Editing a nanobody against a bacterial glutaredoxin

The target is a bacterial glutaredoxin: MNDELKTKLDSLISQSQVMLFIKGTPEMPQCGFSARAMEMLIDAGIYFESFDILSDEDVRQGLKEYKSWPTYPQLYVKGELMGGVDIMQEMLEEGEFDELKEKLS

The starting nanobody, numbered sequentially along its chain: EVQLQASGGGLVQPGGSLRLSCAASGITVSKNLMSWYRQAPGKQREVVATIDMLGNLYYQDSVEGRFTISRDMAKNTVYLQMNSLKPEDTAVYFCNANRAYRGVLNYWGQGTQVTVSS

Every structure and every effect on binding described here is predicted by computer, not measured.

The first variant makes the edit Asp52→Arg in the binder's CDR2 and comes out far behind the starting baseline in the prediction. Asp52 rests against the target's Asp86, so a positive side chain might seem a natural way to relieve the like charges. Yet the model cannot place the arginine variant reliably on the target. One possible reason is that arginine is too long for this spot.

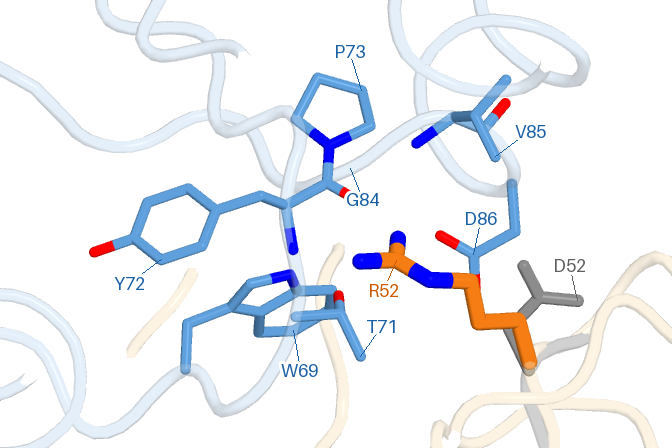
Asp52→Arg overlaid on the baseline's pose near target Thr71, Tyr72 and Asp86, with the old side chain gray, the new one orange and target residues blue. Only one of the repeated predictions is pictured each time, with dashes for its possible hydrogen bonds; some don't hold up in repeat predictions, and the text doesn't count them.

Leu33→Ile, in CDR1, is expected to reduce affinity sharply. Both side chains lie against the target's Trp69 and Pro70, so the contacts do not explain the drop. Isoleucine branches closer to the backbone, which may make it a poorer fit for this target loop despite its equal size.

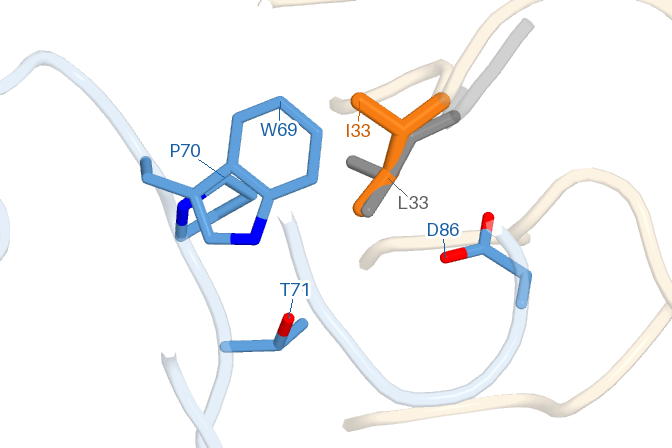
Leu33→Ile beside target Trp69, Pro70 and Thr71.

With Leu54→Ala in CDR2, the nanobody is much less likely to bind, by the model. Leucine covers Asp86 and Gln89 on a target helix, whereas alanine offers only a backbone hydrogen bond to Asp86. Elsewhere, binder Thr50 now meets target Pro70, and binder Asn98 bonds to the backbone of target Lys67. These gains apparently cannot replace the surface that leucine buries.

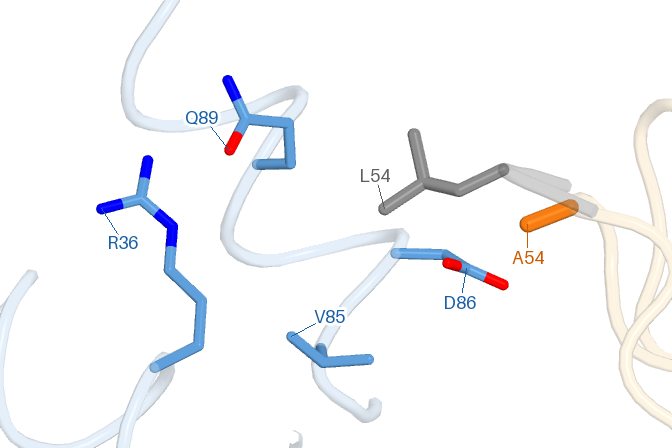
Leu54→Ala near target Asp86 and Gln89.

The CDR3 edit Ala100→Gln comes out about level in the prediction and is not kept. Alanine touches the target's Trp69, and glutamine holds that contact while reaching Leu81 on a target strand. There seems to be room for a longer, flexible side chain, but no clear reward for one.

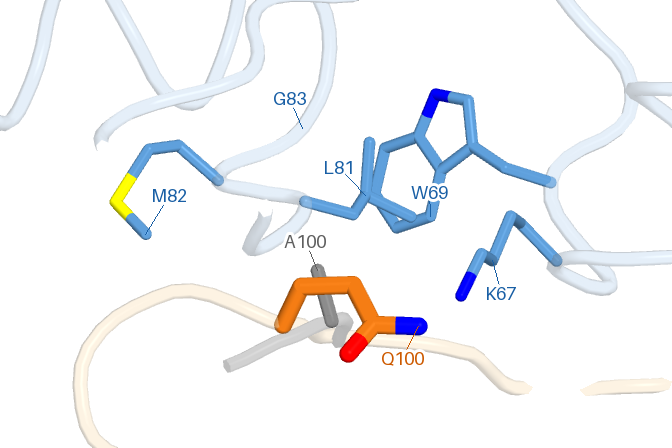
Ala100→Gln with target Trp69, Leu81 and Met82.

Arg102→Tyr, also in CDR3, is expected to hurt badly. The arginine forms salt bridges with the target's Glu90, Glu94 and Glu96, and with tyrosine in its place the model finds no dependable arrangement of the complex. A neutral ring cannot balance this acidic patch, which suggests that the positive charge matters.

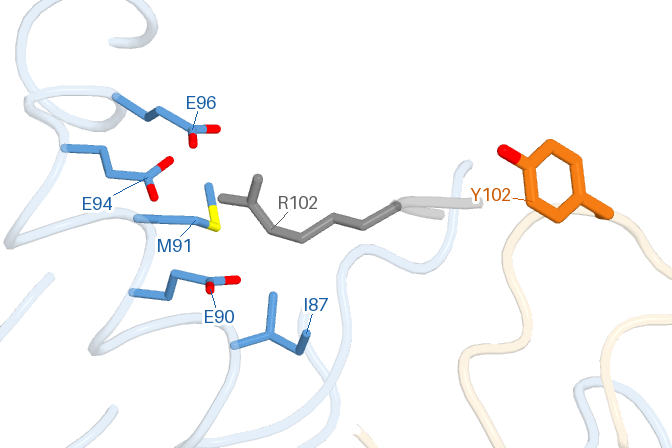
Arg102→Tyr overlaid on the baseline's pose, near target Glu90, Glu94 and Glu96.

In the same loop, Arg99→Phe falls far behind in the prediction. Arg99 makes a salt bridge with the target's Glu90, while the phenylalanine variant has no position on the target that the model trusts. Phenylalanine can offer a carboxylate neither a positive charge nor a conventional hydrogen bond, so the edit may leave Glu90 without a partner.

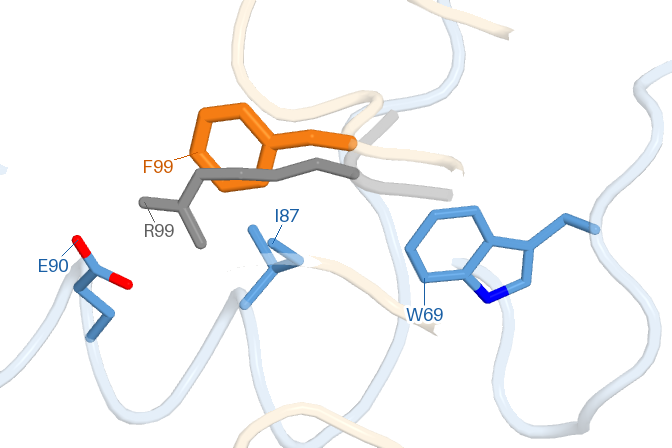
Arg99→Phe with target Trp69, Ile87 and Glu90.

Ala100→Phe makes binding much less likely, by the model. The original CDR3 alanine fits against the target's Trp69, but the variant's placement is too uncertain for its contacts to be read. Since glutamine is tolerated here, the trouble is probably the breadth and rigidity of the ring, which cannot bend aside as a slender chain can.

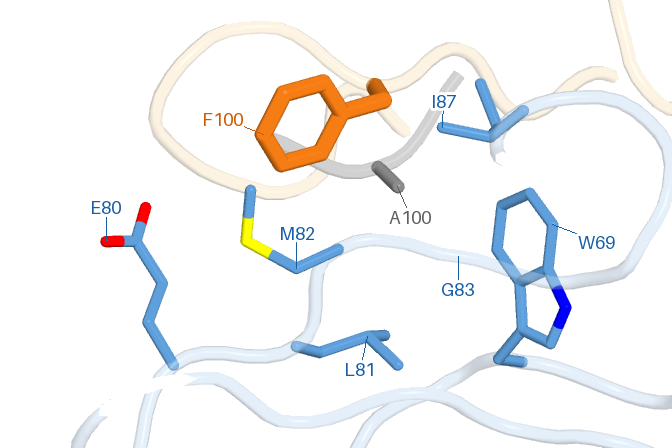
Ala100→Phe overlaid on the baseline's pose, beside target Trp69, Leu81 and Met82.

Arg99→Tyr, in CDR3, leaves predicted affinity about unchanged, so the baseline keeps arginine. Tyrosine trades the salt bridge with target Glu90 for a hydrogen bond to the same residue and leans on target Ile87. It differs from phenylalanine only by a hydroxyl, which suggests that this position needs a polar partner for Glu90, though not necessarily a charged one.

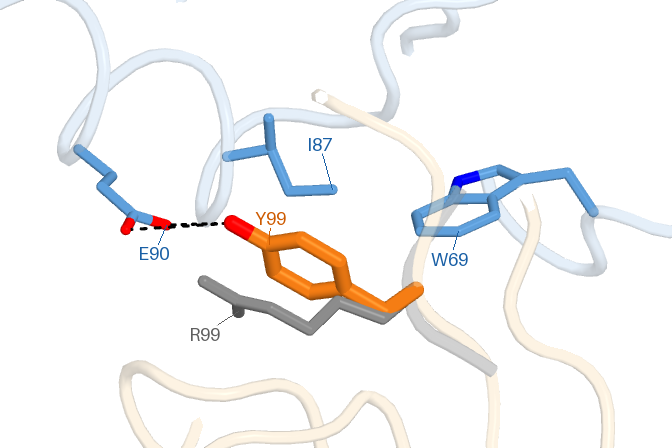
Arg99→Tyr near target Ile87 and Glu90.

Asn32→Val, in CDR1, is expected to enhance affinity, and this variant becomes the baseline. Neither side chain has a lasting contact with the target. The visible change is in CDR3, where binder Arg102 gains a salt bridge with target Glu99 and loses the one with Glu94. Valine might act indirectly by shaping the binder's loops, but the contacts do not establish a cause.

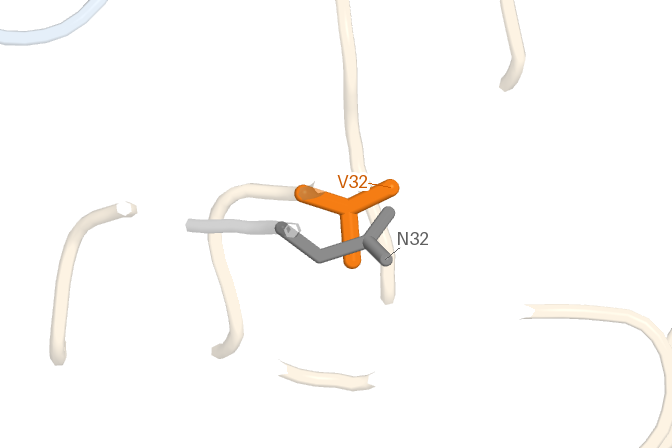
Asn32→Val, with no target residue close enough to be drawn.

The CDR3 edit Tyr101→Glu comes out behind the new baseline in the prediction. There, tyrosine nestles against the target's Met82, Ile87 and Met91 and forms a hydrogen bond with Glu96. Glutamate only grazes Met82, and binder Arg102 loses its bridge to target Glu99. The edit probably costs hydrophobic packing while adding negative charge to an already acidic neighborhood.

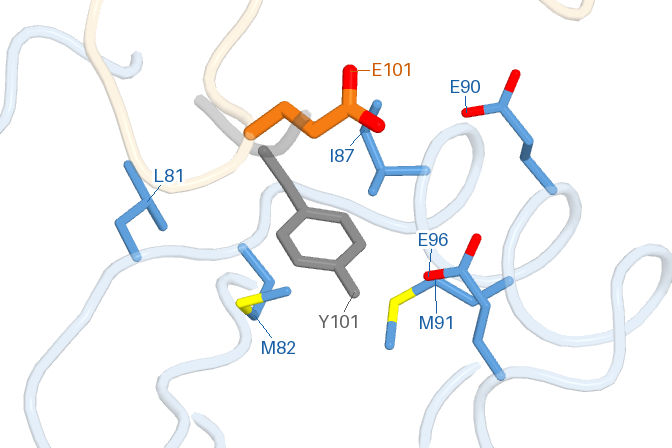
Tyr101→Glu among target Met82, Ile87, Met91 and Glu96.

With Asn98→Val in CDR3, the nanobody is more likely to bind, by the model, and the edit joins Val32 in the baseline. Asparagine bonds to the backbone of target Ser68 and touches Trp69. Valine keeps only the Trp69 contact, and the bridge from binder Arg102 to target Glu99 disappears as well. A nonpolar side chain may suit the tryptophan well enough to outweigh these losses, since polar groups must give up bonds to water when they enter an interface.

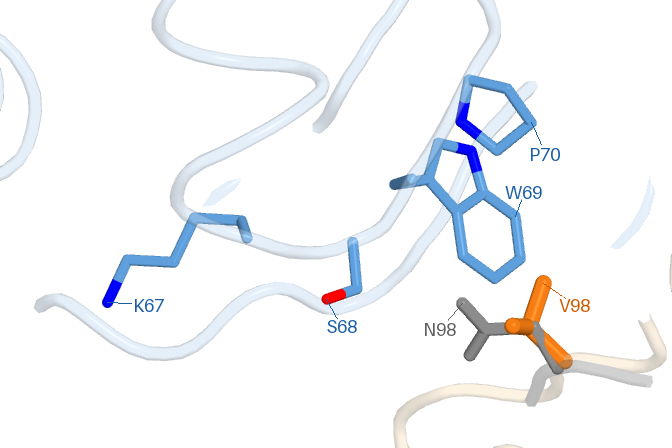
Asn98→Val beside target Ser68 and Trp69.

Met53→Ile, in CDR2, makes little difference to the prediction and is set aside. Both residues touch the target's Asp86 and bond to it through their backbone, but only methionine reaches target Ile87. A backbone bond can survive a change of side chain, which may explain the tolerance.

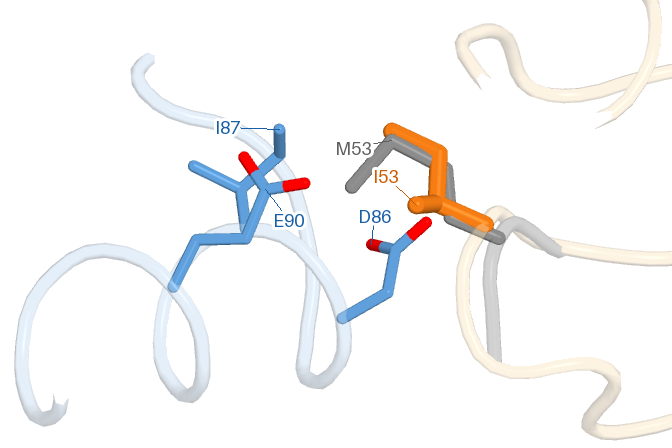
Met53→Ile near target Asp86 and Ile87.

Predicted affinity also holds roughly steady with Leu105→Val in CDR3, and the baseline stays as it is. Neither residue engages the target consistently, so there may be little to gain or lose here. Binder Tyr101 does slip away from target Ile87, at no evident cost.

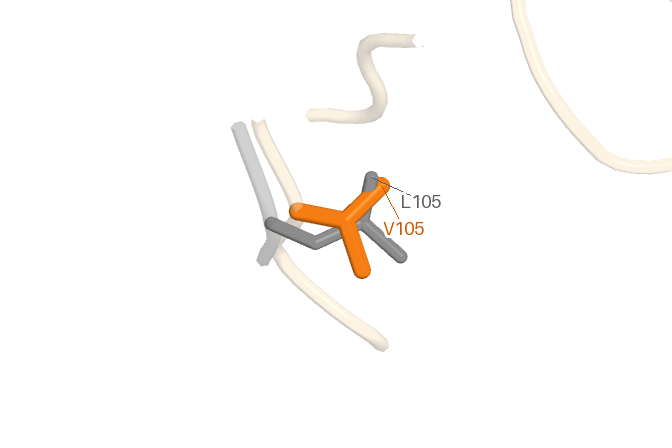
Leu105→Val, with no target residue near enough to show.

Ala100→Pro, in CDR3, is expected to reduce affinity. In the current baseline alanine touches the target's Trp69 and Leu81, and proline does the same, so the contacts leave the result unexplained. Proline restricts the backbone and removes its amide hydrogen, either of which could disturb the loop.

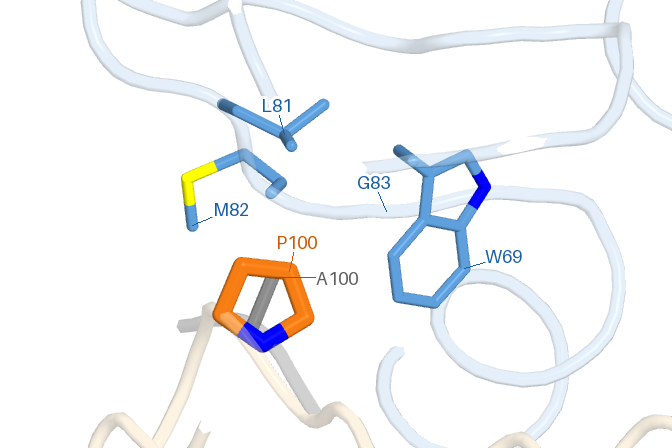
Ala100→Pro beside target Trp69 and Leu81.

The prediction puts Leu33→Arg, in CDR1, far behind the baseline. Arginine stays against the target's Trp69, adds a hydrogen bond to Thr71 and reaches Asp86 to form a salt bridge, but it gives up leucine's contact with Pro70. Taken with the isoleucine variant, this suggests that the site favors leucine's particular shape, and that new polar bonds are no substitute.

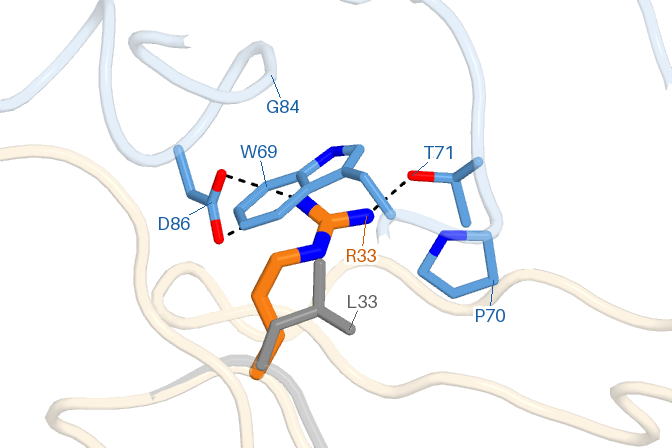
Leu33→Arg with target Trp69, Pro70, Thr71 and Asp86.

A large reduction in affinity is expected from Tyr101→Val in CDR3. Valine still touches the target's Met82 and Ile87, but it falls short of Met91 and Glu96 and cannot make tyrosine's hydrogen bond. Binder Arg99 also loses contact with target Ile87. Being hydrophobic seems insufficient here without the reach and polar group to span the site.

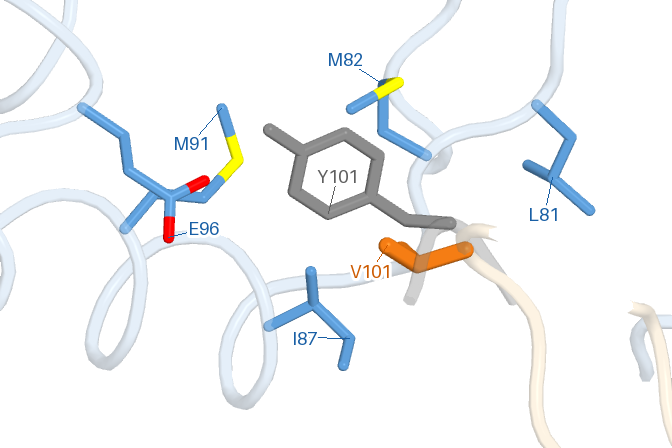
Tyr101→Val among target Met82, Ile87, Met91 and Glu96.

Tyr58→Met, in CDR2, leaves the nanobody less likely to bind, by the model. Either side chain lies against the target's Phe33 and Thr71, and binder Thr50 even gains a contact with target Pro70, so no lost partner accounts for the decline. A flat aromatic ring may simply match Phe33 better than a flexible chain does.

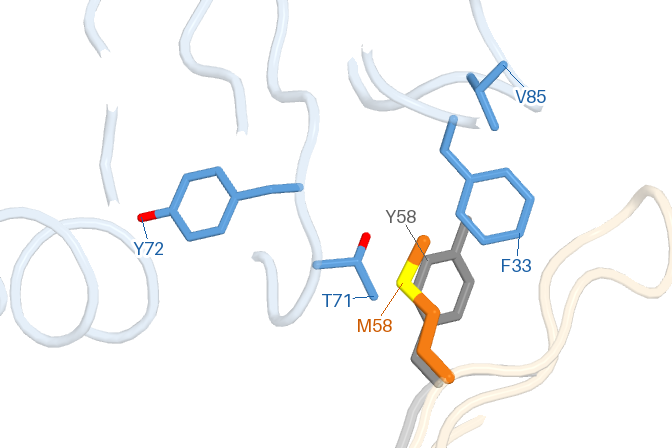
Tyr58→Met near target Phe33 and Thr71.

Tyr101→His, in CDR3, comes out ahead in the prediction and is carried into the baseline. Like tyrosine, histidine rests against the target's Met82, Ile87, Met91 and Glu96 and forms a hydrogen bond with Glu96. The unchanged contacts do not explain the gain. The smaller ring may fit more comfortably, or it may take on some positive charge beside the glutamate.

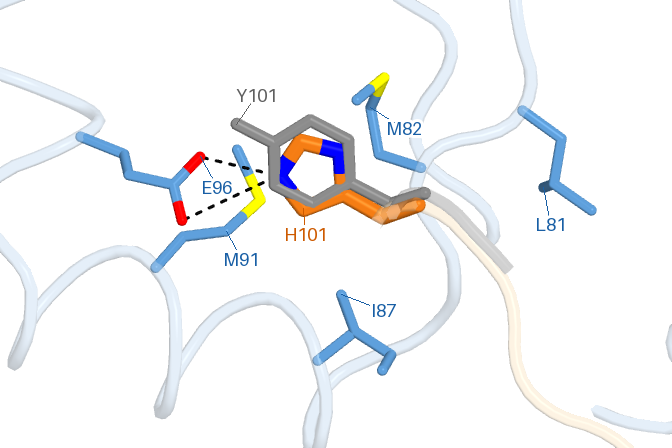
Tyr101→His among target Met82, Ile87, Met91 and Glu96.

The best design overall combines Asn32→Val, Asn98→Val and Tyr101→His. It comes out far ahead of the starting nanobody in the prediction, and its interface is modelled with confidence.

Its sequence is: EVQLQASGGGLVQPGGSLRLSCAASGITVSKVLMSWYRQAPGKQREVVATIDMLGNLYYQDSVEGRFTISRDMAKNTVYLQMNSLKPEDTAVYFCNAVRAHRGVLNYWGQGTQVTVSS

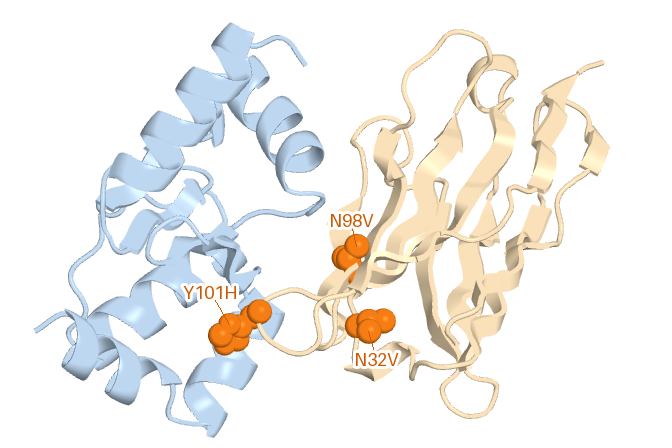
The whole final complex, with the target pale blue, the binder pale orange and the side chains changed by Asn32→Val, Asn98→Val and Tyr101→His as orange spheres.

Against this glutaredoxin, the predictions favor a binder that covers the target's Trp69 and Pro70 with well-fitted nonpolar side chains. That means leucine at binder position 33, valine at 98 and a small or flexible residue at 100. In the binder's CDR2, they favor keeping leucine at 54 against target Asp86 and Gln89, and tyrosine at 58 against target Phe33 and Thr71, while position 53 accepts methionine or isoleucine. Valine is also preferred at binder position 32, although it has no steady contact with the target.

Along the target's acidic helical surface, the predictions favor polar partners from CDR3. Binder position 99 does best with a hydrogen bond donor for target Glu90, such as arginine or tyrosine. Position 101 calls for a ring that can cover target Met82, Ile87 and Met91 while bonding to Glu96, with histidine the best of those tried. Position 102 favors its arginine, which pairs with target Glu96 in the final design.

The binder edits to avoid, by the model, are isoleucine or arginine at 33, alanine at 54, methionine at 58, phenylalanine at 99 or 100, proline at 100, glutamate or valine at 101, and tyrosine at 102. The same goes for arginine at 52, however inviting the nearby charge looks: around the target's Asp86, the predictions appear to favor a close fit over an added opposite charge.